Side-chain replacements in an antibody Fv directed at a PilZ domain

The target is a PilZ domain-containing protein from Nitrospirota. Its binding site combines a largely nonpolar patch of β-strands, charged residues alongside it, and a short polar loop.

Target sequence: MEGRKHTRFAVQLPVSFSGDQLSDGGTILNVSAEGCAITSDTVVGVAVYLQLTMQLREREEPVQVDLAAVRWVSKSRFGVEFIKIRPEEGERLKKFVKVLESTT

Starting Fv: VH: QVQLQESGPGLVKPSETLSLTCTVSGGSVSDSDYFWGWIRQPPGKGLEWIGSILDKKHINYNPSLKSRVTISVDTSKNQFSLKMNSMTAADTAVYYCARQKFVTIDDDPGILVFFLDYWGQGTLVTVSS VL: QSALTQPPSVSGAPGQRVAISCTGSSANIRGGKTIHWYQQLPRTAPKLLIYGNNKRPSGVPDRFSGSQSGTSASLVITGLQPEDEADYFCQSNDGNAGGLVFGTGTKVTVL

Predicted starting complex, target first:
Amino acid sequence: MEGRKHTRFAVQLPVSFSGDQLSDGGTILNVSAEGCAITSDTVVGVAVYLQLTMQLREREEPVQVDLAAVRWVSKSRFGVEFIKIRPEEGERLKKFVKVLESTT
Amino acid sequence: QVQLQESGPGLVKPSETLSLTCTVSGGSVSDSDYFWGWIRQPPGKGLEWIGSILDKKHINYNPSLKSRVTISVDTSKNQFSLKMNSMTAADTAVYYCARQKFVTIDDDPGILVFFLDYWGQGTLVTVSS
Amino acid sequence: QSALTQPPSVSGAPGQRVAISCTGSSANIRGGKTIHWYQQLPRTAPKLLIYGNNKRPSGVPDRFSGSQSGTSASLVITGLQPEDEADYFCQSNDGNAGGLVFGTGTKVTVL
Repeated sequence: MEGRKHTRFAVQLPVSFSGDQLSDGGTILNVSAEGCAITSDTVVGVAVYLQLTMQLREREEPVQVDLAAVRWVSKSRFGVEFIKIRPEEGERLKKFVKVLESTT
Repeated sequence: QVQLQESGPGLVKPSETLSLTCTVSGGSVSDSDYFWGWIRQPPGKGLEWIGSILDKKHINYNPSLKSRVTISVDTSKNQFSLKMNSMTAADTAVYYCARQKFVTIDDDPGILVFFLDYWGQGTLVTVSS
Repeated sequence: QSALTQPPSVSGAPGQRVAISCTGSSANIRGGKTIHWYQQLPRTAPKLLIYGNNKRPSGVPDRFSGSQSGTSASLVITGLQPEDEADYFCQSNDGNAGGLVFGTGTKVTVL
């Protein structure tokens, strides 16, 4: 009856996030093609919009998300939904997530 | 070229609800590159942002107005709307709809900013008995 | 909270230079780098004049320029013309992405 609606992949990857008066870094704790959870010492608010730069692989250019929305906040952790990603960046993200799927 | 046009009543009685609609032409309210905003200006005074909508899931309101404001979108009519409850004389203003663009400025790590690149002509709403 | 202060008015003769300041509290402009400007001609809607501190949309004359330093931003009009007589508003984000804060407005009078 109840099945999984989306796939989460646990990771520990560097991320930068910024808005207009806010710029900091953190660690991605899980990721999918549609969003991620981030831990950081910087407090963000629910409904805040951010640009993200995710270092998914050490030797590759970071993947940029042009618009992400903060969906929840819990202590030093927050979750974001990816809203706008350029097509090339989106394909790079999807490929990375597929690699994670193959290692489950 | 996108164009925006406000419509709705010009007179509202105290304690009643204002209902305004903005019709978009030359573009789509469902375009994920833009938010759609409402701004007001009391006669002879400054501008106040009321709220903006990307879609049903992403709506931002001015905290000082949030308790009495609802913004919605109707993609089938290519429109977005403002409802504001409990109107008072202090709510008398010209009400504008506008397109809200977001861009990343490459000054440092990219900085995400929001501004209003196209405005409707505005509609005066008077709150009076 | 979230106030952007502008002088109520400035004036200049045709051909002269005027500058309009936009000053925020530390909460509005702390770490924030970005101010946008709007021109509102009499009895008309505002129109985007400058975005991203110093970028002009297509169709805006180059006599309009903007800059930002510290907690203050400035709009400069050189070669002032009679049609520049208008109200000018600065705008920033209010600490939440998607929230907008307008300055108090400046009336420019051409003498």

Binder residues are marked HC (heavy chain) or LC (light chain) and numbered sequentially along each chain. All structures and binding effects described here are computed predictions, not measurements.

At the start, HC Phe35, Leu112 and Phe114 gather around target Tyr49, and HC Phe102 meets target Leu67. HC Asp33 forms a salt bridge with target Lys84, while both chains reach the target loop carrying Asp20 and Gln21. Each mutant is made from, and compared with, the best design so far, called the parent.

1. HC L112N is, by prediction, probably a far worse binder. In the parent, this CDR-H3 leucine rests against target Tyr49, Leu50 and Leu67, and its backbone hydrogen-bonds to that of target Asp20. The mutant cannot be placed reliably, so its contacts are unknown. A polar amide presumably suits this greasy patch poorly.

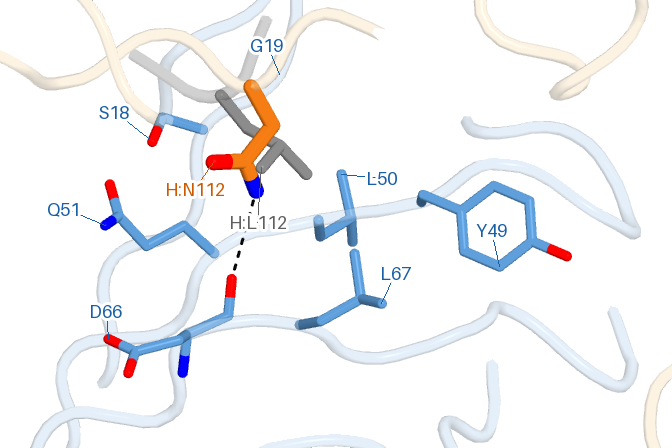
HC L112N with target Tyr49, Leu50 and Leu67; close-ups show the old side chain in gray, the new in orange and target residues in blue. Throughout, dashed lines are the polar contacts of just the one model drawn; a bond that most other predictions lack is treated as absent in the text.

2. For the HC P109V variant, the predicted strength of binding holds about steady. The CDR-H3 proline only grazes target Ser23, whereas valine lies against it and makes a backbone hydrogen bond. These added contacts bring no clear benefit, and proline stays.

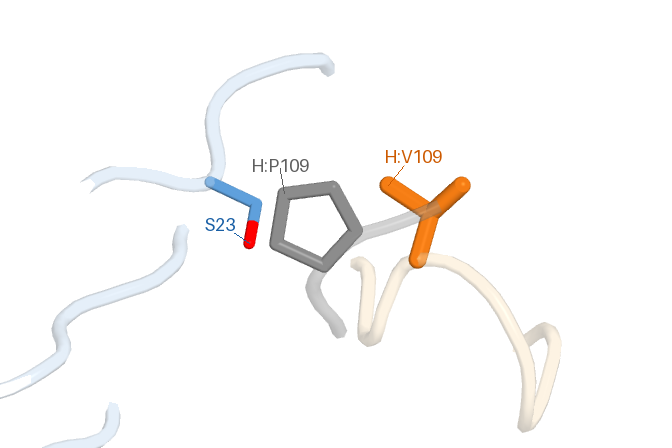
HC P109V beside target Ser23, with the old binder laid onto the new pose.

3. The binder bearing LC G32T is expected to engage the target about as tightly as the parent does. This CDR-L1 glycine skims target Gln21, and threonine only brushes target Asp20 and Gln21. The side chain seems too peripheral to matter much, and the parent is kept.

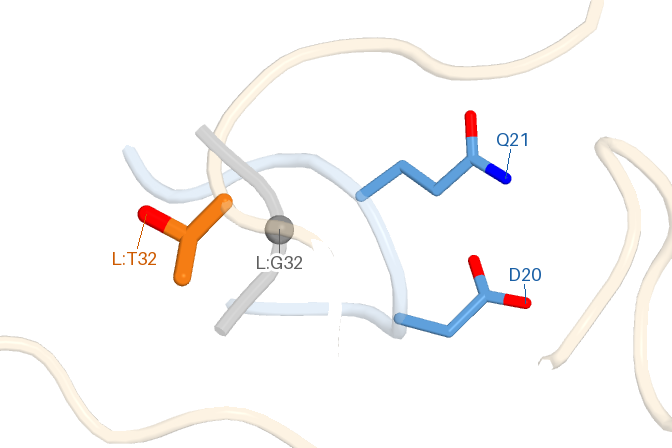
LC G32T with target Asp20 and Gln21.

4. When HC F102P is introduced, the modelled complex is weaker. Proline still touches target Leu67 from CDR-H3, and LC Arg30, Thr34 and Asn96 even gain contacts with the target loop. These apparently cannot make up for losing the large aromatic ring, or for proline's constraint on the backbone. Phenylalanine remains.

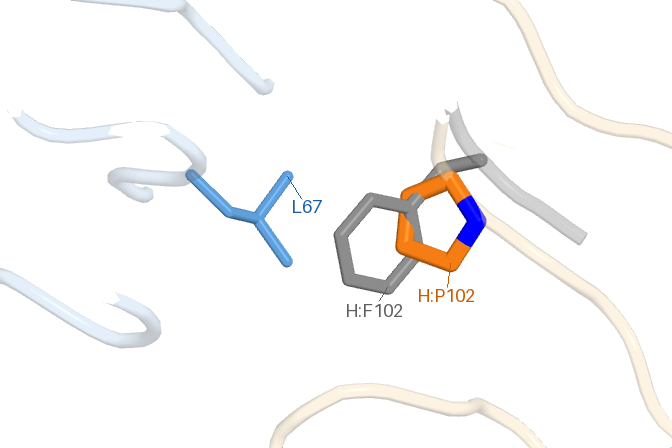
HC F102P with target Leu67.

5. Honestly, the HC L112Q mutant looks like a large step backward in predicted binding. Leucine's fit against target Tyr49, Leu50 and Leu67 gives way to a complex too uncertain to interpret. Glutamine is longer than asparagine yet also fares badly, which suggests that extra reach cannot rescue a polar group here.

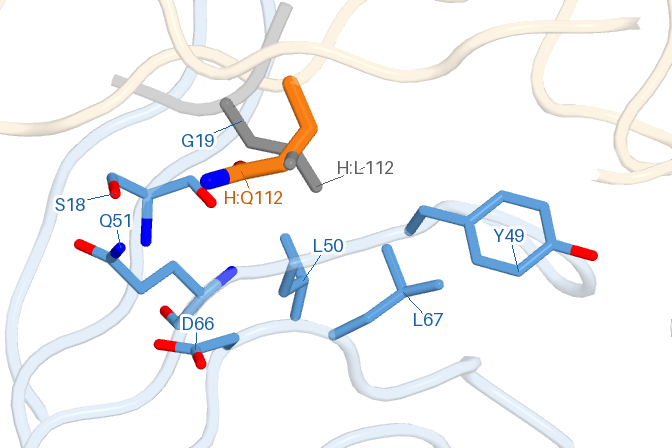
HC L112Q with target residues including Tyr49, Leu50 and Leu67.

6. If we introduce LC G98P, what we see is essentially steady predicted binding. Proline in CDR-L3 settles against target Tyr49, which glycine hardly reaches. LC Arg30 also gains contact with target Gln21, and LC Thr34 a hydrogen bond to target Asp20. The contacts do not explain the lack of gain, and the replacement is dropped.

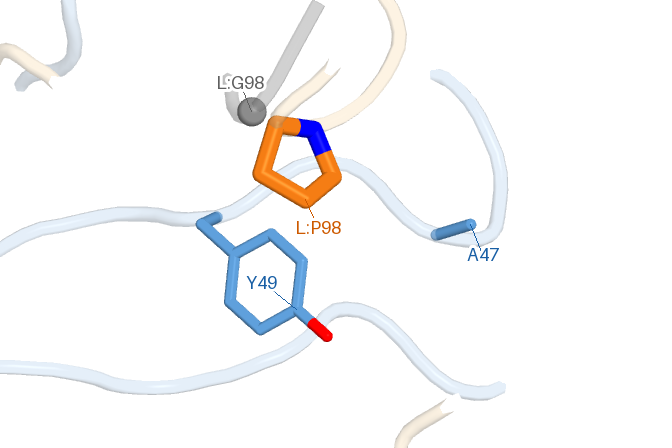
LC G98P with target Ala47 and Tyr49.

7. HC F114I is computed to be a probably weaker binder. Both side chains contact target Tyr49 from CDR-H3, but in the mutant HC Asn60 loses its packing against that tyrosine, as does LC Asn93 against target Asp20. LC Thr34 gains a hydrogen bond to the same aspartate. A flat ring may support the surrounding interface better than a branched chain, and the parent keeps it.

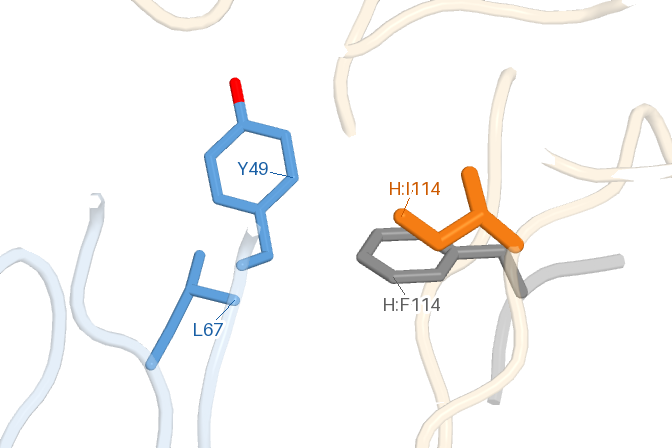
HC F114I with target Tyr49 and Leu67.

8. For the HC G110A variant, the predicted strength of binding grows. Glycine and alanine both make a backbone hydrogen bond to target Ser18, so that contact does not explain the gain. Alanine allows fewer backbone conformations and may steady CDR-H3 in its bound shape. This mutant becomes the parent.

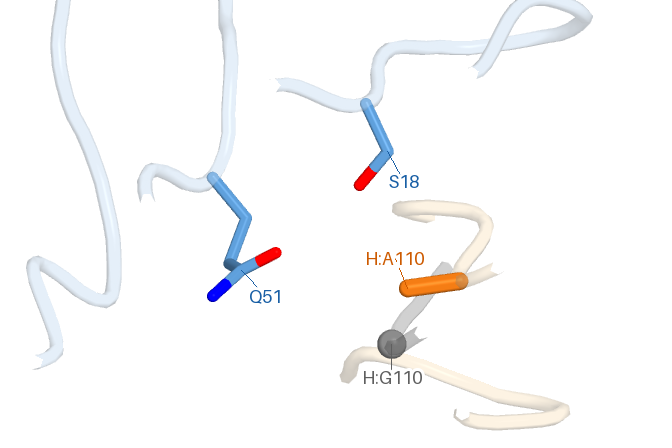
HC G110A with target Ser18 and Gln51.

9. The binder bearing HC L112Y is predicted to engage the target far less tightly than the parent does. In the new parent, leucine nestles against target Gly19, Tyr49 and Leu50, and its backbone pairs with that of Gly19. Tyrosine yields no trustworthy bound arrangement. Its ring may be too bulky, or its hydroxyl too polar, so leucine stays.

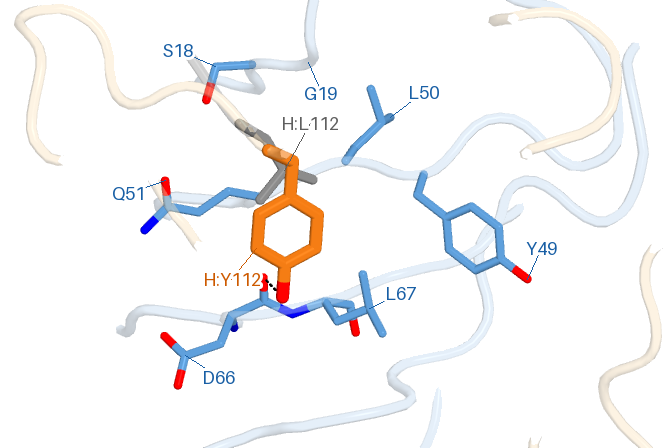
HC L112Y with target residues including Gly19, Tyr49 and Leu50.

10. When HC S32D is introduced, the computed complex is about as tight as before. The CDR-H1 serine hydrogen-bonds to target Lys84, while aspartate lies against it and forms a salt bridge. The cost of stripping water from a charged group may cancel the added attraction. Serine is retained.

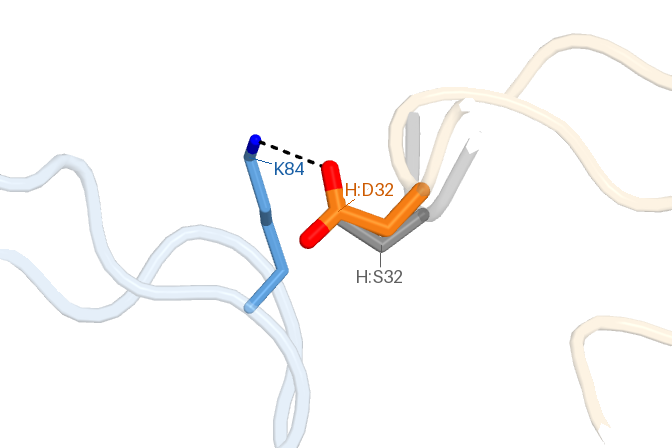
HC S32D with target Lys84.

11. Honestly, the LC G98V mutant looks like a wash in the prediction. Valine turns glycine's glancing touch on target Tyr49 into packing, and LC Thr34 gains a hydrogen bond to target Asp20. However, HC Phe114 loses its contact with that tyrosine, and hydrogen bonds disappear from HC Ser32 to target Lys84 and from LC Gly95 to target Asp20. Gains and losses plausibly balance, and the parent stands.

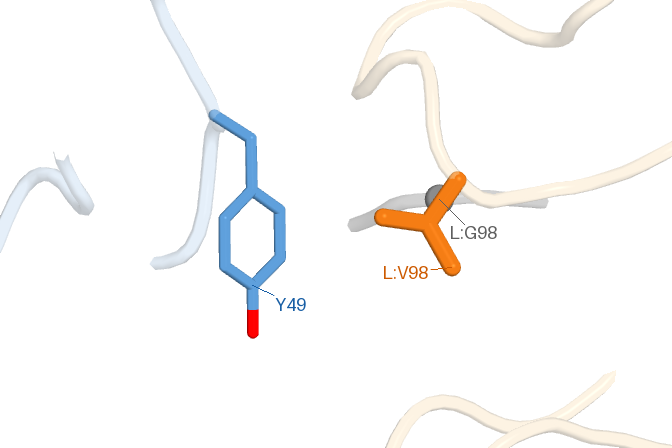
LC G98V with target Tyr49.

12. If we introduce HC F102N, we see much looser predicted binding. The parent's phenylalanine spans target Leu67 and Lys84, whereas the mutant has no dependable placement. Taken with the proline result, this suggests a need for a large nonpolar surface, able to cover both leucine and the hydrocarbon stem of lysine. The replacement is discarded.

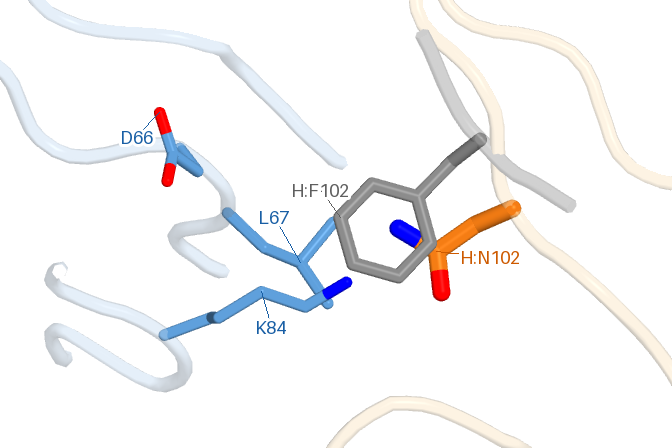
HC F102N with target Asp66, Leu67 and Lys84.

13. HC I111T is, by prediction, probably a better binder. Threonine keeps this CDR-H3 position's contact with target Asp20, reaches target Gln21 and hydrogen-bonds to its backbone. The backbones of LC Gly32 and Thr34 gain hydrogen bonds to the same loop, and HC Thr104 gains one to target Gln51. Lost are the bonds from HC His58 to target Arg71 and HC Ala110 to target Ser18, along with LC Asn93's packing against target Asp20. On balance, a small polar side chain seems to suit this polar loop, and the mutant becomes the parent.

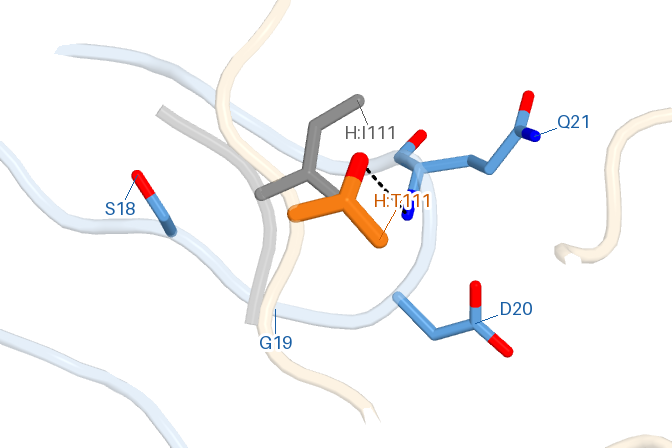
HC I111T with target Ser18, Gly19, Asp20 and Gln21.

14. For the LC N93R variant, the modelled strength of binding grows. The CDR-L3 asparagine now only grazes target Asp20, while arginine hydrogen-bonds to the backbone of target Tyr49. HC Ala110 regains its bond to target Ser18, HC His58 leans on target Glu81, and LC Lys33 bonds to the backbone of target Asp20. In exchange, HC Thr104 and LC Thr34 each lose a hydrogen bond, and HC Thr111 its packing against target Gln21. Arginine's reach may matter more than its charge, since it forms no salt bridge with the target. The replacement is carried forward.

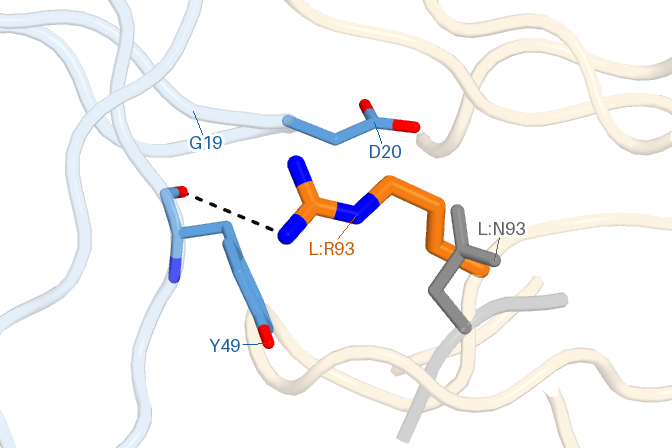
LC N93R with target Gly19, Asp20 and Tyr49.

The best design combines HC G110A, HC I111T and LC N93R. It is predicted to bind far better than the starting Fv, and its interface is modelled with confidence.

Final Fv: VH: QVQLQESGPGLVKPSETLSLTCTVSGGSVSDSDYFWGWIRQPPGKGLEWIGSILDKKHINYNPSLKSRVTISVDTSKNQFSLKMNSMTAADTAVYYCARQKFVTIDDDPATLVFFLDYWGQGTLVTVSS VL: QSALTQPPSVSGAPGQRVAISCTGSSANIRGGKTIHWYQQLPRTAPKLLIYGNNKRPSGVPDRFSGSQSGTSASLVITGLQPEDEADYFCQSRDGNAGGLVFGTGTKVTVL

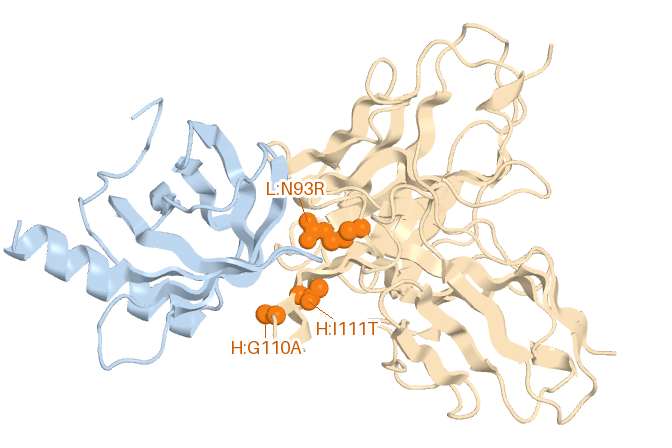
The whole final complex, with the target in pale blue, the binder in pale orange and side chains that differ from the start as orange spheres.

Against this target, the predictions favor a nonpolar core over target Tyr49, Leu50 and Leu67, carried by leucine at HC 112 and phenylalanines at HC 102 and 114. HC Phe35 joins this core, and HC Asp33 and His58 meet the charged border, though these three are untested. Around the core, the predictions favor alanine over glycine at HC 110, a small hydroxyl-bearing side chain at HC 111 beside the target's polar loop, and a long hydrogen-bond donor at LC 93 that reaches the backbone of target Tyr49.

The replacements tried at HC 32, HC 109, LC 32 and LC 98 offer little predicted benefit, even when they add contacts. The changes to avoid, on these predictions, are amides or tyrosine at HC 112 and smaller, nonaromatic side chains at HC 102 and 114.